# Minibinder design against a clostridial phage tail protein

The starting design was a helical minibinder of 74 residues, modelled with helices 1 and 3 against the strands and loops of a phage tail protein from Clostridia. The target sequence may be just one domain.

Target: MAVYFGTNKVLDNGVAGTSLVLGHADTHSANGTDPITPESIGAAPTQHTHTYAAVPTVQTVTIPVSGWTSYSFGCTQTVSVTGMRGTSLVIVTAHPDSYDPYMAARVRCTVQGWEALTFSSRRIPSEDLMVNVMILG

Starting design: SFLADMRKLLAEQGINVDFRDPKQVRELFYNHPGLADLLEWALEDMEKKGEEPELAARSKQILAEVRAERAAAQ

Predicted structure:
Amino acid sequence: MAVYFGTNKVLDNGVAGTSLVLGHADTHSANGTDPITPESIGAAPTQHTHTYAAVPTVQTVTIPVSGWTSYSFGCTQTVSVTGMRGTSLVIVTAHPDSYDPYMAARVRCTVQGWEALTFSSRRIPSEDLMVNVMILG
Amino acid sequence: SFLADMRKLLAEQGINVDFRDPKQVRELFYNHPGLADLLEWALEDMEKKGEEPELAARSKQILAEVRAERAAAQ
Repeated sequence: MAVYFGTNKVLDNGVAGTSLVLGHADTHSANGTDPITPESIGAAPTQHTHTYAAVPTVQTVTIPVSGWTSYSFGCTQTVSVTGMRGTSLVIVTAHPDSYDPYMAARVRCTVQGWEALTFSSRRIPSEDLMVNVMILG
Repeated sequence: SFLADMRKLLAEQGINVDFRDPKQVRELFYNHPGLADLLEWALEDMEKKGEEPELAARSKQILAEVRAERAAAQ
């Protein structure tokens, strides 16, 4: 049977030496009288790591009408894209406001580079285009 | 010409290809599928305008073979 006075537990089961240590967290610390480690109780160590997939990034990128280089068979333009690498996994879609001129000019992404994407088109688009770029890794 | 413009584009990318050498054309299309898609427009225009139409047709056949090879390897 346990008896309390305020927050102090006084054990009265009649066994001498049975007592409760108030604030016993210090007892189990590394320098306490009864040290406990994460391993001894099956807890995670204070130092551990998790490997997470990188957070995808999404950018709206403008492909200005003035930036196209023309050839006899089509046009190209390289635009800056923060975080882009030649080895990146990327999804590029036309912004809804640019869908019709994007499709009419037959635009597509043709090269991935350092901090850049290159777009190609059959004709110079009728207006500036917006594209959404999602870099997954 | 279309062929000259194709060479100009490729040179700006640091690539030199002899389009009369089928092995070089195959390697170009295999290693640079995005550029190959762009160059397909040039090959189509070459055929329509009569600029080296047999070379263009052969190059388009090589592209089709490379695309099939890549699809089978996935």

Binder helix 1 lay along the target's Y71, S72 and F73. Helix 3 covered the target's F73, V111 and S120, with salt bridges to R108 and R122. Below, residues numbered 69 or higher are the target's, and all lower numbers are the binder's.

All structures and effects on binding came from computation, not experiment. Each round's replacements were made on the running best and judged against it.

## Round 1: S1->L, D37->W

Binder S1 grazed S72, and D37 formed the salt bridge with R108. The predicted effect was negative. L1 still only grazed, while W37 packed against R108 and S120. The bridge from D45 to R122 vanished too, so the added packing probably could not repay two lost charge pairs.

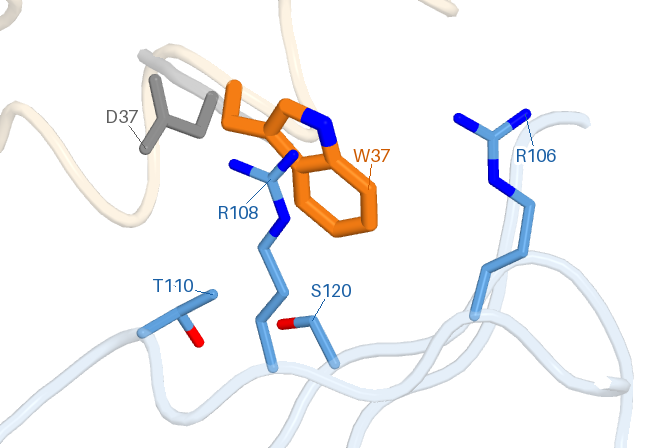
D37->W near target R108 and S120, with the old side chain gray, the new one orange and target residues blue. Here and below, any dashes link polar atoms that lie close in one sampled model; the discussion ignores those that don't recur across predictions.

## Round 2: E12->Q, A42->I

E12 hydrogen-bonded to Y71, and A42 rested on F73. The pair had a strongly negative predicted effect. No reliable binding arrangement emerged, leaving the cause open, though a branched isoleucine may have crowded F73.

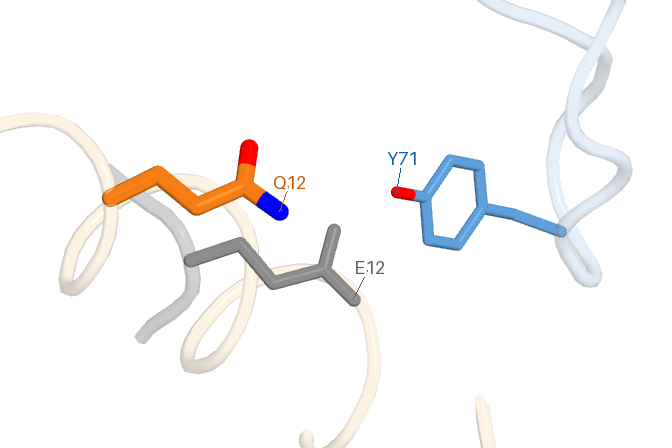
E12->Q beside target Y71.

## Round 3: D5->L, D37->E, W41->E, A42->Q

D5 packed on Y71 and F73 and hydrogen-bonded to S72. D37 paired with R108, A42 touched F73, and W41 spanned R106, R108 and S120 through R122. Together the replacements were predicted to have a negative effect.

The binder docked differently: L5 lost steady contact, E37 moved to T110 and V111, E41 took over R108, and Q42 stayed on F73. Losing both D5's hydrogen bonds and W41's broad ring plausibly unseated it.

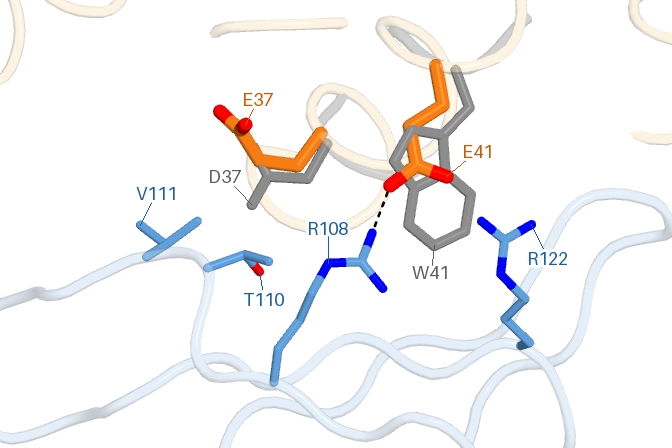
W41->E and D37->E near target R108, T110, V111 and R122, with the old binder laid onto the new pose.

## Round 4: L35->Y, W41->F, R58->A, S59->V

L35 lay on V111 and W41 on the arginine-rich patch, while R58 and S59 had no steady target contact. The predicted effect was about neutral, and the start remained the running best.

Y35 kept V111, F41 covered much the same patch plus F73, and the other two stayed clear. Binder E44 gained bridges to R106 and R122, perhaps offset by K48 nearing the like-charged R122 and by reduced packing on Y71.

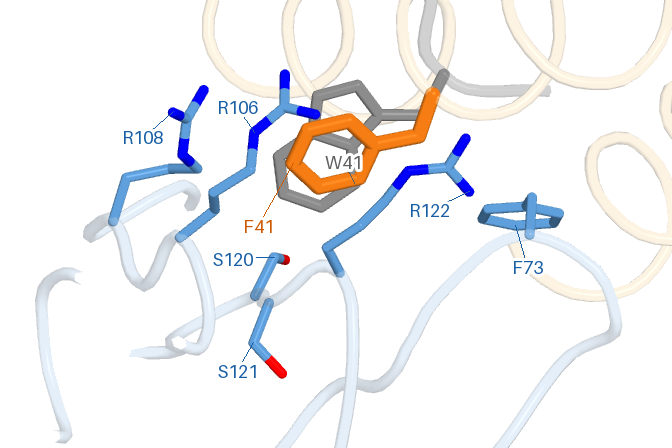
W41->F among target F73, R106, R108, S121 and R122.

## Round 5: S1->I, L9->E, E12->D, D45->N

S1 brushed S72, L9 packed on Y71 and F73, E12 bonded to Y71, and D45 paired with R122. The predicted effect was large and negative. The binder shifted, E9 left F73 to hydrogen-bond with S72, and the other three new residues had no steady contact. Likely costs were charging a hydrophobic position and neutralizing R122's partner.

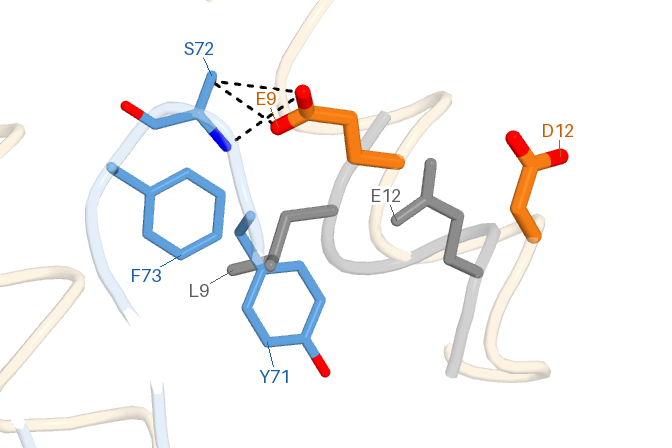
L9->E and E12->D near target Y71, S72 and F73, with the old binder laid onto the new pose.

## Round 6: L9->F, D45->E

L9 sat against both aromatic rings, Y71 and F73, and D45 bridged to R122. Although both replacements were conservative, their predicted effect was sharply negative. The binder found no dependable placement. Both side chains grew, so poor fit is a possible explanation.

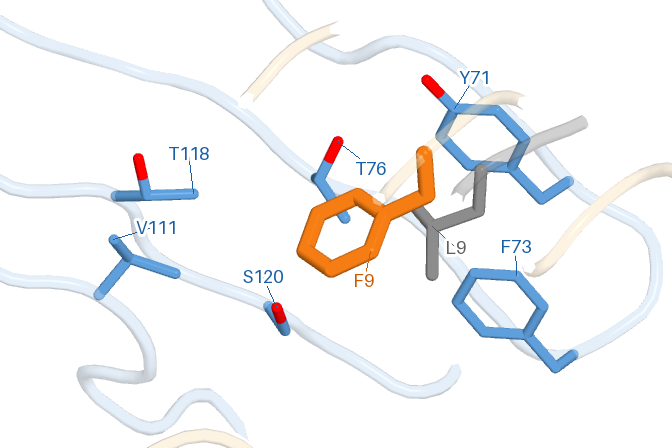
L9->F near target Y71, F73 and T76.

## Round 7: K8->R, Q13->M

K8 packed on Y71, and Q13 made no steady contact. The predicted effect was positive, and this became the running best. R8 kept Y71 and added a hydrogen bond to the S70 backbone, while M13 reached V111. Arginine's extra hydrogen-bond donors and methionine's flexible nonpolar chain may both have helped, despite D37 no longer packing on R108.

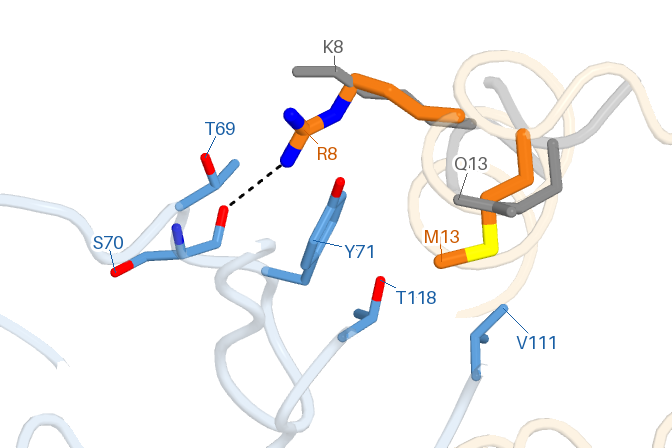
K8->R and Q13->M near target S70, Y71 and V111.

## Round 8: D5->F, A42->G

D5 combined aromatic packing with hydrogen bonds to S72, and A42 lay on F73. Here the predicted effect was negative. F5 packed on Y71, F73 and T76, but G42 hardly reached F73. The binder slid, losing M6's contact with F73 and R8's bond to S70. A ring cannot supply aspartate's hydrogen bonds, which may have held helix 1 in register.

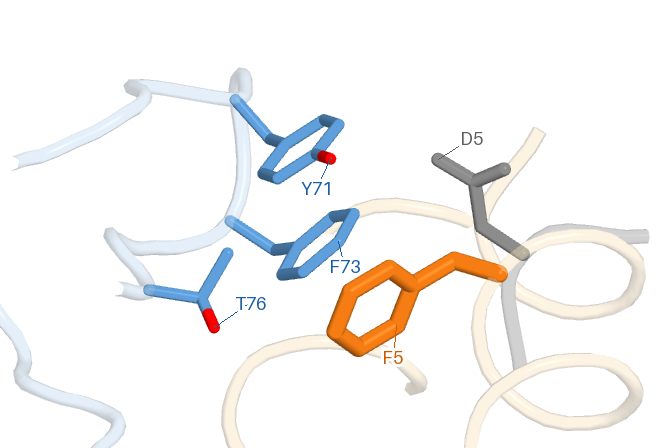
D5->F near target Y71, F73 and T76, with the old binder laid onto the new pose.

## Round 9: E12->K, A42->K

E12 bonded to Y71, and A42 sat close against F73. Two lysines gave a heavily negative predicted effect. The complex could not be modelled with confidence. Bulk beside F73, or added positive charge facing an arginine-bearing surface, could have been responsible.

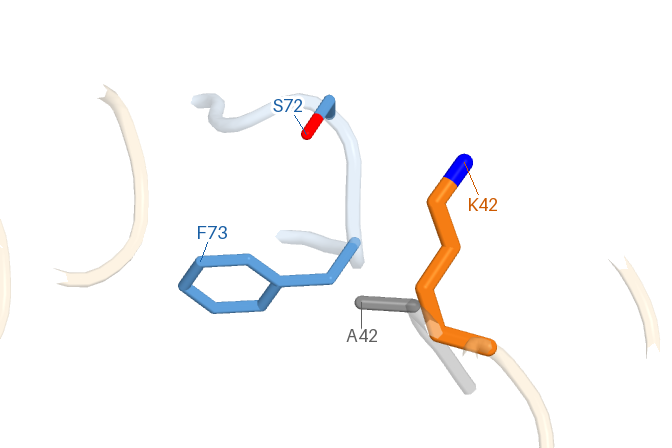
A42->K near target S72 and F73.

## Round 10: L35->S, L38->W

L35 covered V111, and L38 packed on F73 and S120. The predicted effect was negative by a wide margin. Without a trustworthy pose the cause is uncertain, but serine offers little nonpolar surface and tryptophan may have overfilled the space by F73.

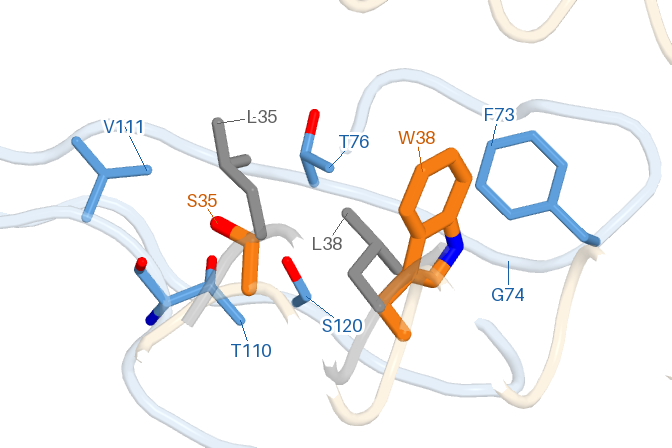
L38->W and L35->S near target F73, V111 and S120, with the variant laid onto the earlier design's pose.

## Round 11: G34->E, L35->Q

G34 just brushed T110, and L35 packed on V111. These replacements had a negative predicted effect. E34 packed on T110, and Q35 hydrogen-bonded to its backbone but left V111. The new bond probably did not make up for uncovering that valine.

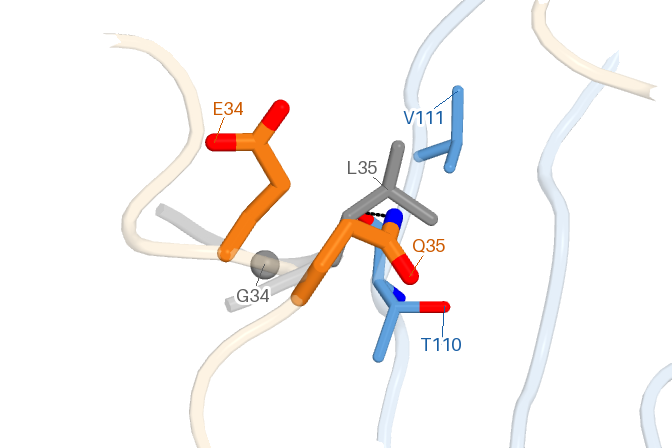
L35->Q and G34->E beside target T110 and V111.

## Round 12: A11->R, L38->V

A11 had no steady target contact, and L38 touched F73 and S120. The predicted effect came out positive, making this the running best. V38 kept both contacts and added T110, and D37 packed on R108 again. The smaller valine may have let helix 3 settle, although R11, which stayed off the target, could have contributed indirectly.

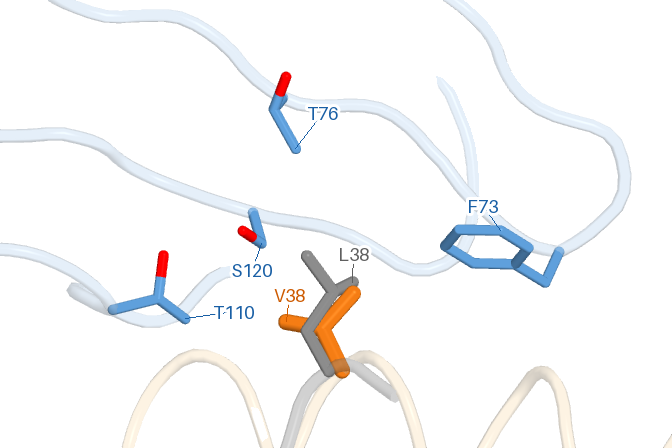
L38->V among target F73, T110 and S120.

## Round 13: F2->T, L10->A, E12->D, L39->F

F2 packed on S72, E12 by now only grazed Y71, and neither L10 nor L39 had steady target contact. The combination had a positive predicted effect and was carried forward.

T2 hydrogen-bonded to S72 and D12 to Y71, while A10 and F39 stayed off the target. D5 retained only its backbone bond to S72, and V38 only F73. Short polar side chains appeared to suit the target's hydroxyls, but D12 had also featured in round 5, so its value may depend on its neighbours.

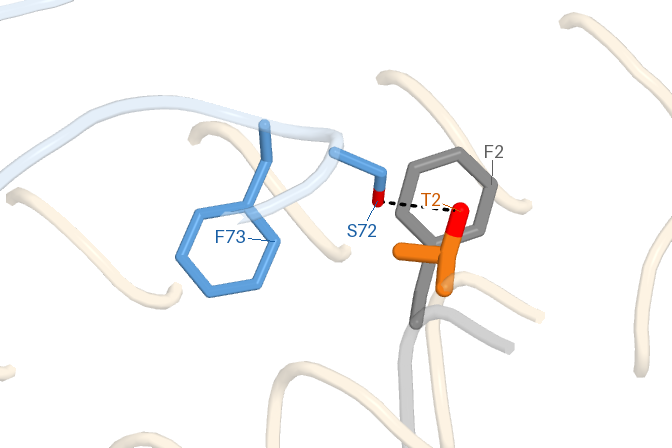
F2->T near target S72 and F73.

## Round 14: D5->P, D12->E, G34->R, D45->E

D5 bonded to the S72 backbone, D12 bonded to Y71, G34 grazed T110, and D45 paired with R122. The predicted effect was strongly negative. E12 and E45 preserved their interactions, and R34 packed on T110. P5 touched Y71 and F73 but made no hydrogen bond, and R8 lost S70. Proline may have distorted helix 1.

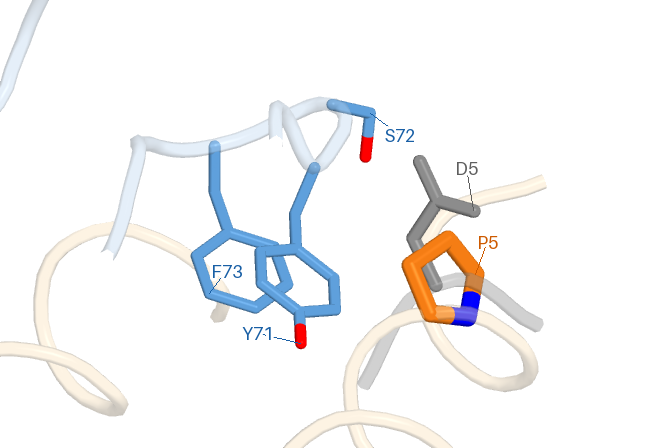
D5->P beside target Y71, S72 and F73.

## Round 15: S1->L, D5->E, R8->K, L9->M

S1 skimmed S72, D5 and R8 bonded to the backbones of S72 and S70 respectively, and L9 packed on Y71 and F73. Overall, the predicted effect was negative. L1 made no steady contact, E5 preserved D5's contacts, and M9 added T76. K8 kept Y71 but lost the S70 bond, a plausible cost that was not tested alone.

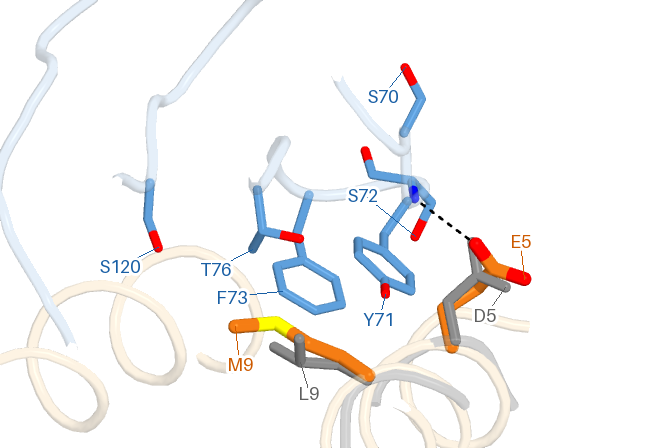
D5->E and L9->M near target Y71, S72, F73 and T76.

## Round 16: R8->Y, W41->Q

R8 engaged S70 and Y71, and W41 packed on S121 and R122. A large negative effect was predicted. Y8 scarcely touched Y71, and although Q41 hydrogen-bonded to R122, the D37 and D45 salt bridges both disappeared. A ring at position 41 may help support those charge pairs.

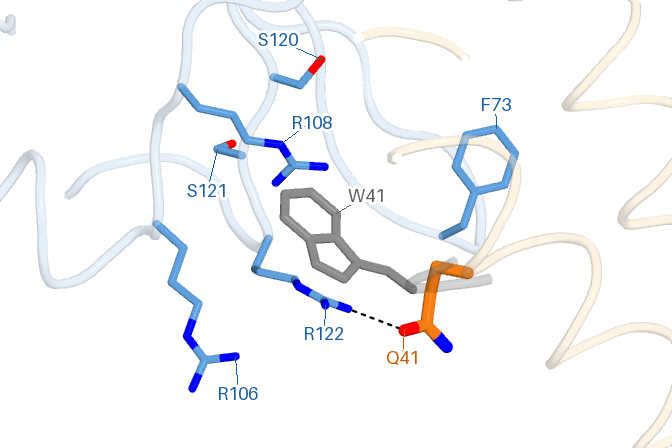
W41->Q near target R108, S121 and R122.

## Round 17: D5->R, D12->K

The two aspartates hydrogen-bonded to the S72 backbone and to Y71, respectively. Reversing their charges had a severely negative predicted effect. No convincing complex was obtained, possibly because both hydrogen-bond acceptors were gone and helix 1 had become much more positive.

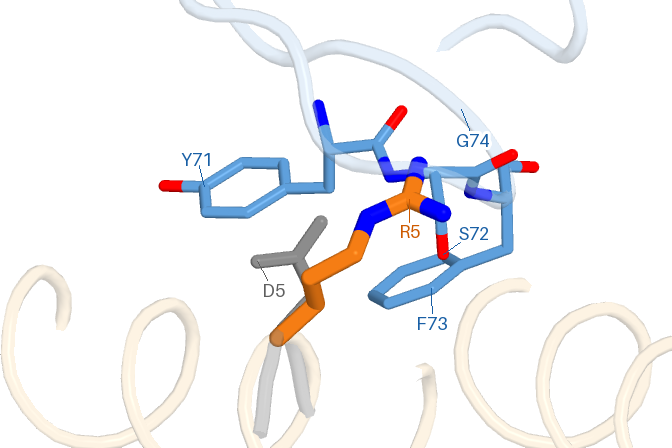
D5->R near target Y71, S72 and F73, with the variant laid onto the earlier design's pose.

## The final design and what the target wants

The best design came from round 13 and carried F2->T, K8->R, L10->A, A11->R, E12->D, Q13->M, L38->V and L39->F. Its modelled interface was confident, and its predicted binding was far better than the start's.

Final design: STLADMRRLARDMGINVDFRDPKQVRELFYNHPGLADVFEWALEDMEKKGEEPELAARSKQILAEVRAERAAAQ

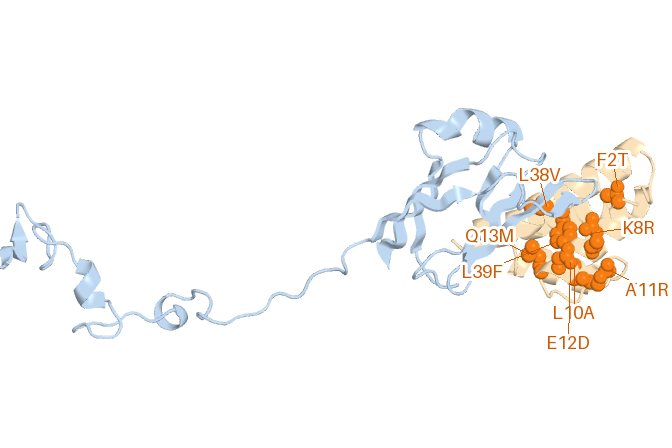
The final complex, with the target pale blue, the binder pale orange and side chains that differ from the start as orange spheres.

Because replacements came in groups, preferences at single positions are inferences. On binder helix 1, the predictions favor T2, D5, R8 and D12 hydrogen-bonding along the target's S70 to S72. They favor nonpolar M6 and L9 against F73, with M13 alongside, which ended up on T76 and T118.

On helix 3, they favor a hydrophobic residue at 35 over V111, compact V38 and A42 against F73, and an aromatic ring at 41. Aspartates at 37 and 45 supply partners for the target's R108 and R122.

The predictions argue against bulk at 38, anything larger or smaller than alanine at 42, and small or aliphatic polar residues at 35 or 41. They also disfavor replacing D5 or L9, putting positive charge at 12, and giving up either salt bridge.